Mutating a nanobody against a MarR family regulator

The target, a DNA-binding transcriptional regulator from Mucilaginibacter: MNVNESISSQLKRIARLYTRRLSVDLTNLKINGYYEVLLTLYDQKEFLTQKKLSMLLHIDKSRMVNIIYYLTQKGYTYVEQNKLDRREHFVFLSNKGEDIIPLIKSAVLKNNLLLRAGITENEFDSFMTVLSMVENNLLTAL

The starting nanobody: EVQLVESGGGLVQAGGSLRLSCVASGITDGFRNAAWYRQPPGNERDWVATIKGRRANYADSVKGRFTVSRDNAKNTLYLQMNSLEPEDTATYYCWDALYSIWGQGTLVTVSS

Computed backbone of the complex, before any changes:
């Protein structure tokens, strides 16, 4: 492997391959790769604003607004203004959005099993530990 | 004018049950997305339970003991609290997301 190949290039390539593989199973849902937003809305137990979503997912606010608009147009989300801060909008899953969550989770589990092929449990645990450490180093530097 | 009024708090022995109510007045379409919070004495307000559309979620500390529900005809949000523990002692507040408002709170005291 070229020692000068940037970590950034490899991480981006892995992310694209992951998303493309996942899209095979999710094509009919037309969620445009935004499955993490839907999962975050489902998994977070408290209410989420567009601002809070952008912070949690490290996606800039304007891009998050566009993502939520797309998902809303597909009928998966809806938005209600925060009356205490009219600049903020709460985001909720619709019934249709909730109904597809099991399909998304199933596809993610299948894709994650493919990722582990030929990797021992100890190797994967070490990989996830190092990955978390790298993420934390980047968060601390910001 | 939209108001939320909690009721049903009081003193109860450990292992007992209470049902809290939160009545919304001034509108008839509240509590689609609503929550219960609690503030233990001398502590910050903690999340307890949420209704989001068709789905309820619970803090780990109350899961299996507490049930959130709503009655659209009465415009009322409920919190059924079973198997109460002294750690559940707090002022309980309801919240409605559509109007972004809090109630005044109702005190629950659980004695050992």
């Amino acid at each position: 492997m070229n020692v000068n190949e940037s970590i950034s290039s490899q991480l981006k390539r892995i992310a694209r391959l992951y998303t493309r593989r996942l899209s095979v199973d999710l094509t009919n849902l037309k969620i445009n790769g935004y499955y993490e937003v839907l999962l975050t809305l489902y998994d977070q137990k408290e209410f989420l604003t567009q601002k809070k979503l952008s912070m949690l997912l490290h996606i800039d606010k304007s891009r998050m607004v566009n993502i939520i608009y797309y998902l809303t147009q597909k009928g998966y989300t809806y938005v209600e203004q925060n009356k205490l801060d009219r600049r903020e909008h709460f985001v909720f899953l619709s019934n249709k959005g909730e109904d597809i969550i099991p399909l998304i989770k199933s596809a993610v589990l299948k894709n994650n099993l493919l990722l582990r092929a030929g990797i021992t449990e100890n190797e994967f645990d070490s990989f996830m530990t190092v990955l978390s450490m790298v993420e934390n180093n980047l968060l601390t530097a910001l | 004018e939209v108001q939320l009024v909690e009721s049903g708090g009081g003193l109860v022995q450990a292992g007992g049950s209470l049902r809290l109510s939160c009545v919304a007045s001034g509108i008839t379409d509240g509590f689609r997305n609503a929550a219960w919070y609690r503030q233990p004495p001398g502590n910050e307000r903690d999340w307890v339970a949420t209704i989001k559309g068709r789905r309820a979620n619970y803090a780990d500390s109350v899961k299996g003991r507490f049930t959130v529900s709503r009655d659209n005809a009465k415009n009322t949000l409920y919190l059924q609290m079973n198997s109460l523990e002294p750690e559940d002692t707090a002022t309980y507040y309801c919240w409605d997301a559509l109007y972004s408002i809090w109630g005044q709170g109702t005190l629950v005291t659980v004695s050992s």

The site combines a target loop (Lys45, Glu46, Phe47), strands carrying Tyr78, Glu80, Phe90 and Phe92, a loop around Lys83, and a helix bearing Asn95, Glu98 and Asp99. The nanobody meets it with all three CDRs and some framework.

All structures and outcomes here are computed by comparing predicted interfaces, and none is measured. Numbering runs sequentially along each chain, with no antibody scheme. Mutations are always in the binder, and each round is compared with the template, the best design so far.

1. Threonine 50 goes to isoleucine and leucine 98 to valine. Thr50 hydrogen-bonds to the target's Lys45 backbone and rests on Phe47, while Leu98 contacts target Glu80 and Lys83. The prediction is that binding is up, so this becomes the template. Ile50 packs against target Glu46 and Phe47, and Val98 stays on Glu80. A greasier neighbor may suit Phe47, but either mutation could be responsible.

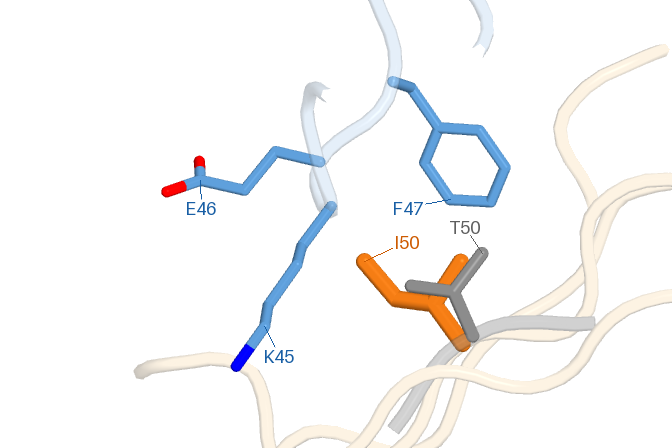
Threonine 50 to isoleucine beside target Lys45, Glu46 and Phe47, with the old side chain gray, the new one orange and the target blue. The close-ups each come from a single predicted structure, whose polar contacts are dashed; some don't hold up in repeat predictions, and the text doesn't count them.

2. Isoleucine 51, which only grazes target Phe47, goes to glutamate. Carrying this, the nanobody is probably a far weaker binder than the template. Glu51 finds no lasting partner, and the binder's Arg32 loses its hydrogen bonds to target Tyr78 and Asn95. Position 51 usually faces a nanobody's core, so a charge may unsettle CDR2.

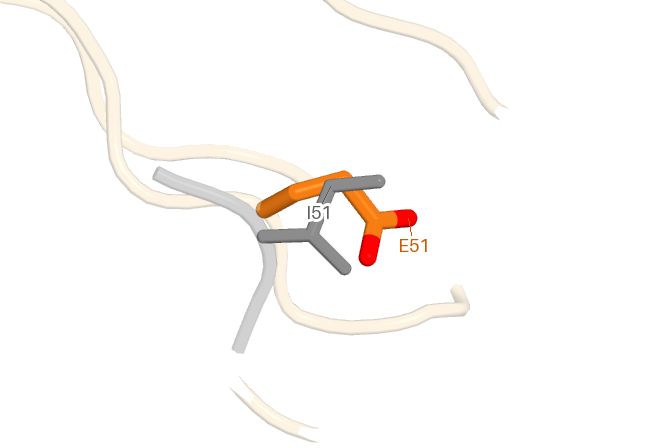
Isoleucine 51 to glutamate, with no target residue near enough to draw.

3. Asparagine 33 in CDR1 goes to leucine. Asn33 hydrogen-bonds to target Tyr78 and lies against Phe92. After this mutation, the target is predicted to be bound less well. Leu33 touches target Phe47, Phe90 and Phe92, yet Tyr78 loses its bonds to binder positions 32 and 33. The extra packing apparently cannot replace them.

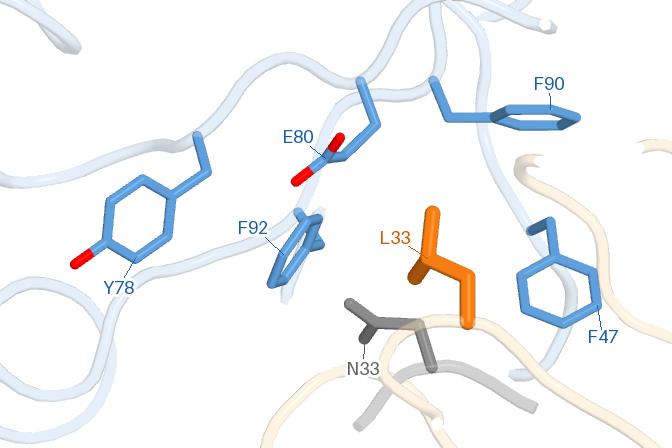
Asparagine 33 to leucine among target Phe47, Tyr78, Glu80, Phe90 and Phe92.

4. Asparagine 33 goes to alanine, again from its place on target Tyr78 and Phe92. Given this mutation, the model expects diminished binding. Ala33 touches target Phe47 and Phe92, but the same Tyr78 bonds disappear. Since small and large nonpolar residues both do worse, polarity probably matters more than size here.

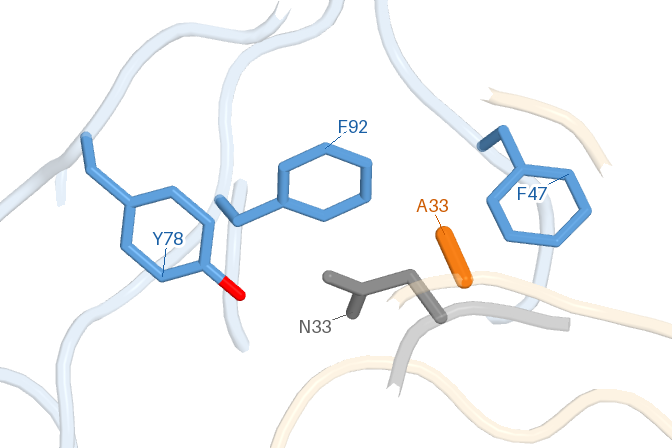
Asparagine 33 to alanine near target Phe47, Tyr78 and Phe92.

5. Alanine 34 goes to serine and lysine 52 to tyrosine. Ala34 brushes target Phe47, while Lys52 packs on it and bonds to the backbone of Leu41, Gln44 and Glu46. The computed call is that binding is down. Ser34 remains peripheral, and Tyr52 holds only target Gln44. Lysine's amine can serve several carbonyls at once, so its loss is the likelier cause.

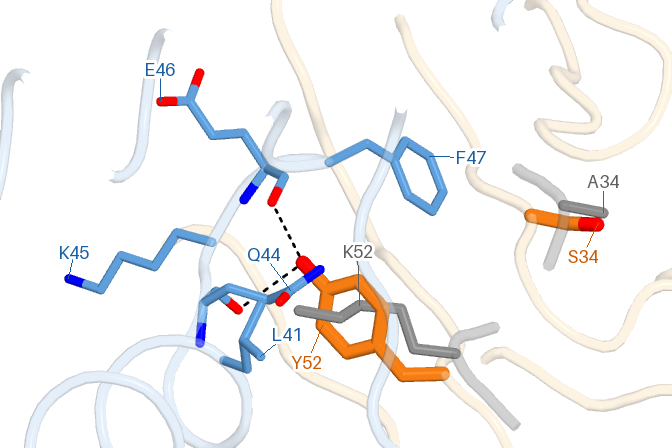
Lysine 52 to tyrosine and alanine 34 to serine, with target Leu41 and Gln44 through Phe47.

6. Asparagine 33 goes to aspartate and tyrosine 99 to tryptophan. Asn33 engages target Tyr78 and Phe92, and Tyr99 skims Lys83. With both, the nanobody probably binds about as well as the template, which stays. Asp33 preserves the Tyr78 bond, and Trp99 hardly reaches the target. That fits a need for a polar partner at 33.

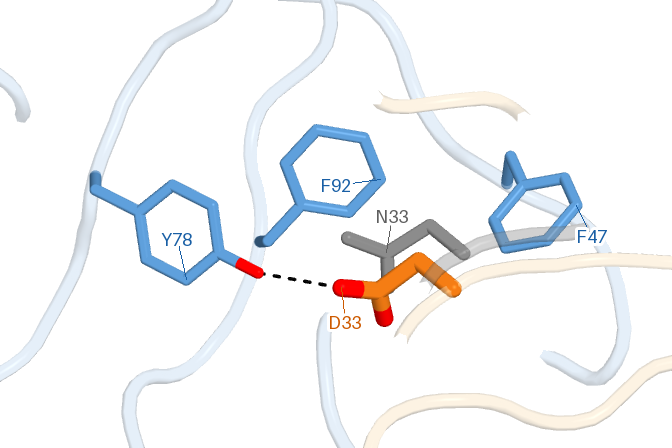
Asparagine 33 to aspartate beside target Phe47, Tyr78 and Phe92.

7. Alanine 97 in CDR3, resting on target Phe92, goes to threonine. Following this mutation, the target is predicted to be bound better, and we have a new template. Thr97 packs against target Phe47, Phe90 and Phe92 and hydrogen-bonds to Glu80, as the binder's Asn33 now does too. Threonine likely fits because it offers a methyl for the rings and a hydroxyl for the acid.

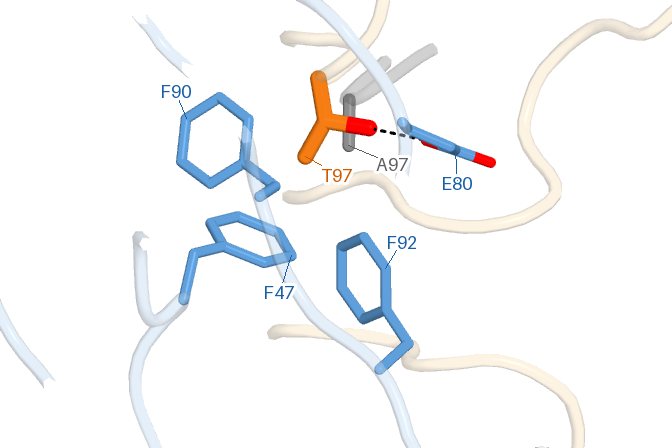
Alanine 97 to threonine among target Phe47, Glu80, Phe90 and Phe92.

8. Isoleucine 50 and asparagine 57 both go to glutamate. Ile50 sits on target Glu46 and Phe47, and Asn57 on Lys45. The model expects poorer binding. Glu50 keeps its packing and adds a bond to the target's Glu46 backbone, while Glu57 makes only glancing contact. Burying an acid beside Glu46 may be costly, though the two effects are not separated.

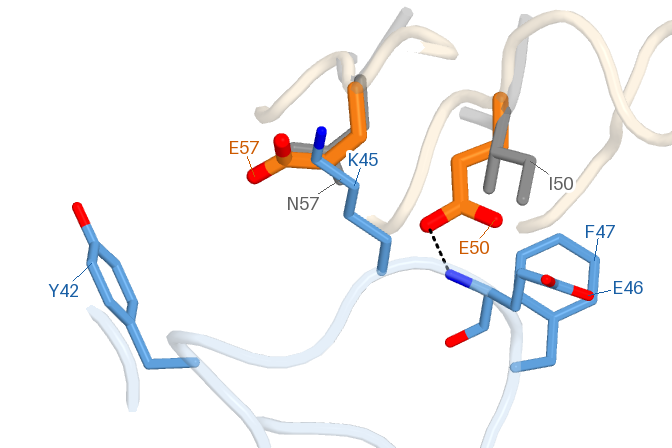
Isoleucine 50 and asparagine 57 to glutamate, near target Tyr42, Lys45, Glu46 and Phe47.

9. Arginine 55 goes to threonine and serine 100 to aspartate. Arg55 bonds to the target's Tyr42 backbone and packs on Tyr42 and Glu98, while Ser100 bonds to Asn82. Predicted binding is sharply down. Thr55 scarcely reaches its partners, Asp100 shifts to target Leu84, and the binder's Val98 loses its backbone bond to Lys83. Loosening both ends of the interface could explain the large drop.

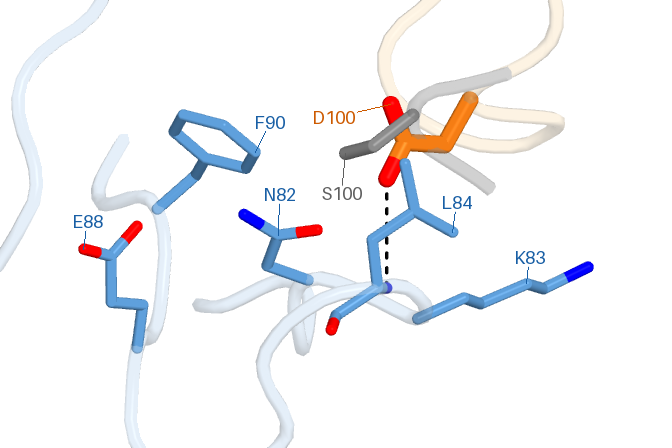
Serine 100 to aspartate near target Asn82, Lys83, Leu84, Glu88 and Phe90.

10. Serine 100, bonded to target Asn82, goes to arginine. Carrying this, the nanobody is probably no different in binding strength, and the template stays. Arg100 forms a salt bridge with target Glu88 and packs on Asn82 and Phe90, but the binder's Asn33 releases Glu80. Gains and losses may simply cancel.

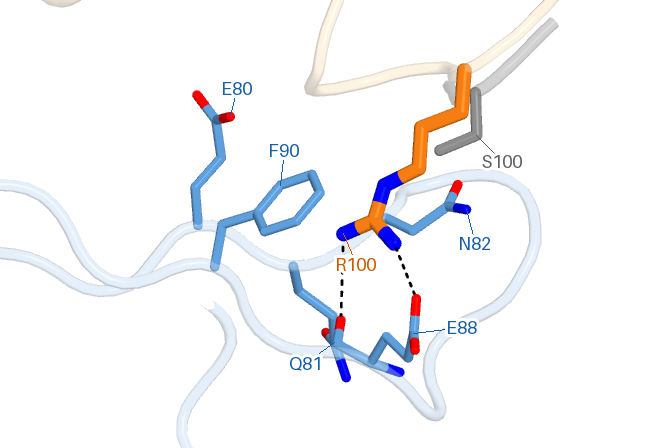
Serine 100 to arginine near target Glu80, Asn82, Glu88 and Phe90.

11. Arginine 32 goes to methionine and isoleucine 51 to phenylalanine. Arg32 packs on and bonds to target Tyr78, whereas Ile51 only grazes Phe47. Afterward, the target is predicted to be held less well. Met32 has no stable contact, and Phe51 stays marginal. Losing a Tyr78 partner is a plausible cause, as is crowding inside the nanobody at 51.

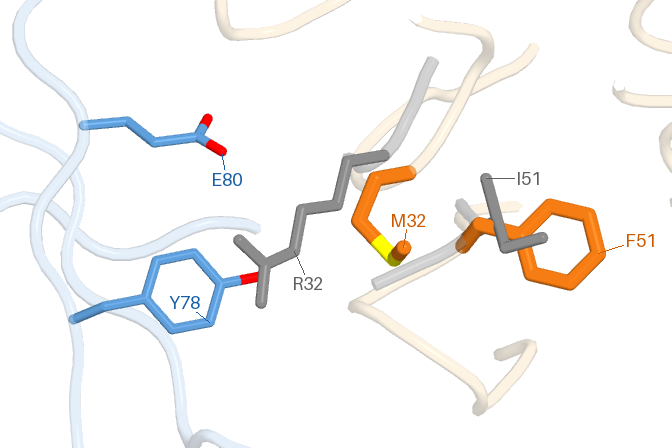
Arginine 32 to methionine and isoleucine 51 to phenylalanine, with target Tyr78 and Glu80.

12. Arginine 54 goes to aspartate and threonine 97 to lysine. Arg54 forms salt bridges with target Glu98 and Asp99, and Thr97 sits between Glu80 and the phenylalanines. Given these, the model expects greatly diminished binding. It cannot place the nanobody confidently, so there are no new contacts to read. An acid facing acids and a long cation in a snug aromatic patch are both suspects.

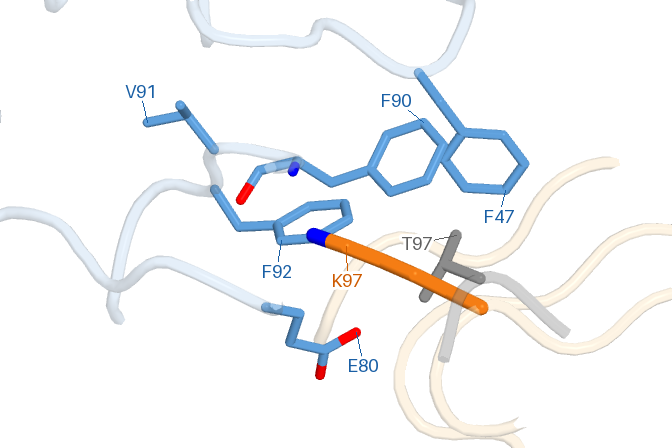
Threonine 97 to lysine, laid onto the template's pose near target Phe47, Glu80, Phe90 and Phe92.

13. Asparagine 57 goes to lysine and threonine 97 to asparagine. Asn57 leans on target Lys45, and Thr97 on Glu80 and the aromatic patch. The computed call is that binding is far down. Asn97 keeps target Glu80 and Phe90 but leaves Phe47 and Phe92, suggesting the hydrogen bond alone is not enough. Lys57 gains a bond to the target's Tyr42 backbone, yet may be repelled by Lys45.

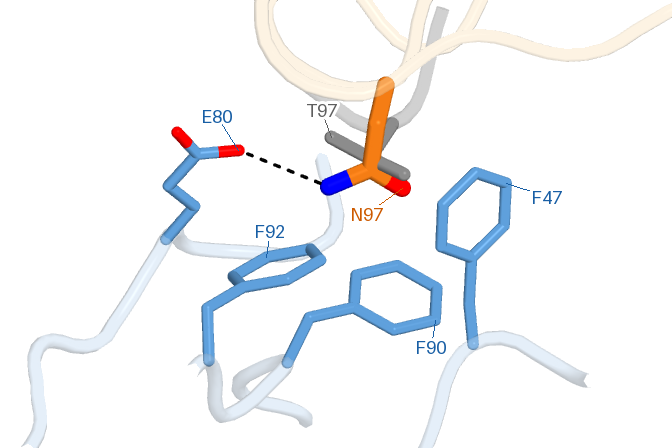
Threonine 97 to asparagine among target Phe47, Glu80, Phe90 and Phe92.

14. Asparagine 33 goes to isoleucine and tryptophan 95 to phenylalanine. Asn33 bonds to target Tyr78 and Glu80, and Trp95 covers Phe47 and Phe90. With these, the nanobody is probably a much weaker binder. No reliable arrangement of the complex emerges. Nonpolar residues at 33 have already fared worse, and a smaller ring at 95 may add to the damage.

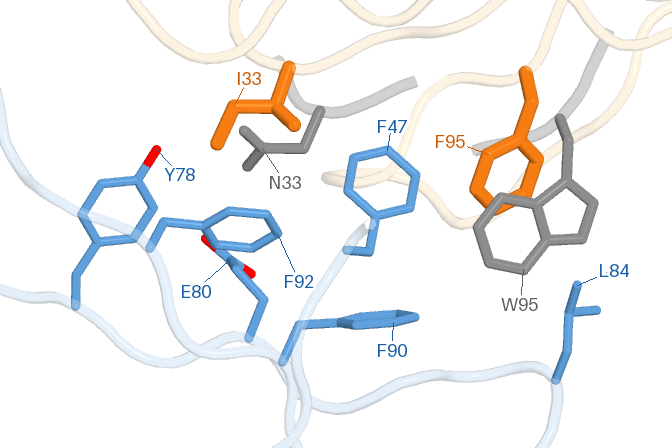
Asparagine 33 to isoleucine and tryptophan 95 to phenylalanine, near target Phe47, Tyr78, Glu80, Phe90 and Phe92.

15. Alanine 34 goes to valine and glycine 53 to asparagine. Ala34 brushes target Phe47, and Gly53 has no steady partner. Following these, the target is predicted to be bound better, making this the template. Asn53 hydrogen-bonds to target Tyr78, Asn95 and Glu98, while Val34 stays peripheral. An amide linking strand and helix seems the likelier source of the gain, though it is never tested alone.

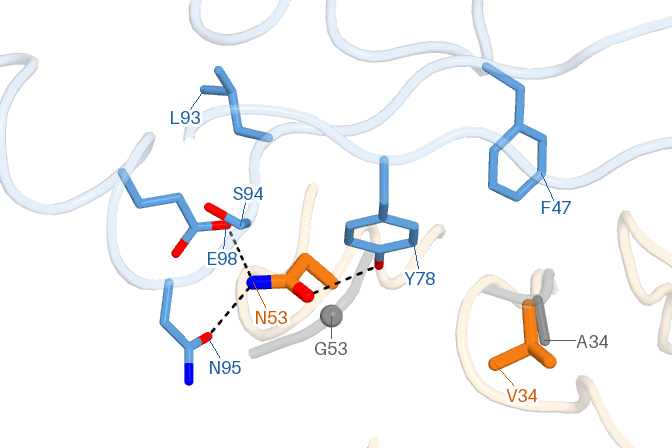
Glycine 53 to asparagine and alanine 34 to valine, with target Phe47, Tyr78, Asn95 and Glu98.

16. Arginine 54 goes to tyrosine and tyrosine 99 to tryptophan. Arg54 pairs with target Glu98 and Asp99, and Tyr99 rests on Lys83. The model expects reduced binding. Trp99 keeps its contact, but Tyr54 touches only target Asn95, and the binder's Asn53 lets go of Glu98. The missing positive charge is the probable cause.

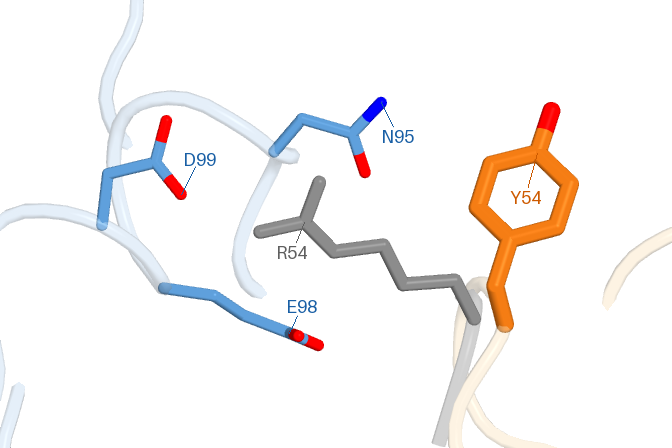
Arginine 54 to tyrosine beside target Asn95, Glu98 and Asp99.

17. Valine 34 goes to methionine and valine 98 to glycine. Val34 skims target Phe47, while Val98 packs on Glu80 and Lys83 and bonds to the latter's backbone. Predicted binding is down. Gly98 bonds to both through its backbone but loses the packing, and the binder's Asp29 loses its salt bridge to Lys83. Glycine may loosen CDR3, or the still peripheral Met34 may crowd the nanobody's core.

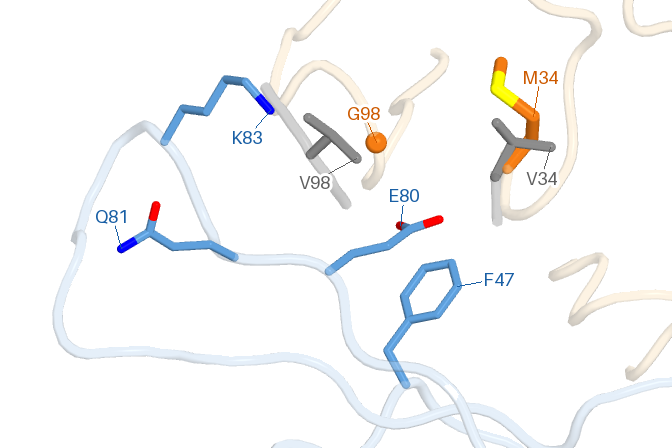
Valine 98 to glycine and valine 34 to methionine, with target Phe47, Glu80, Gln81 and Lys83.

The best design comes from round 15 and carries Val34, Ile50, Asn53, Thr97 and Val98. It has a confidently modelled interface and is predicted to bind far better than the start.

Final sequence: EVQLVESGGGLVQAGGSLRLSCVASGITDGFRNVAWYRQPPGNERDWVAIIKNRRANYADSVKGRFTVSRDNAKNTLYLQMNSLEPEDTATYYCWDTVYSIWGQGTLVTVSS

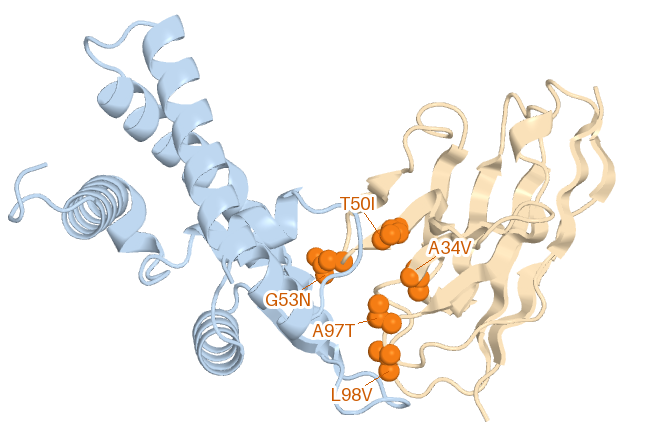
The final complex, with the target pale blue, the binder pale orange and the changed side chains as orange spheres.

So what does this target want? The predictions favor covering its Phe47, Phe90 and Phe92 patch with the binder's Ile50, Trp95 and Thr97, the last also bonding to target Glu80. Around that, they favor polar partners for target Tyr78 at binder positions 32, 33 and 53. Lys52 suits the target's backbone carbonyls, Arg54 its acidic Glu98 and Asp99, Arg55 its Tyr42, and Val98 its Lys83 loop. Binder positions 99 and 100 look more forgiving.

The clearest things to avoid are nonpolar residues at binder position 33 and an acid at 51. On the weaker evidence of paired mutations, the predictions also discourage an acid at 50, losing the positive charges at 32, 52, 54 and 55, and lysine or asparagine at 97.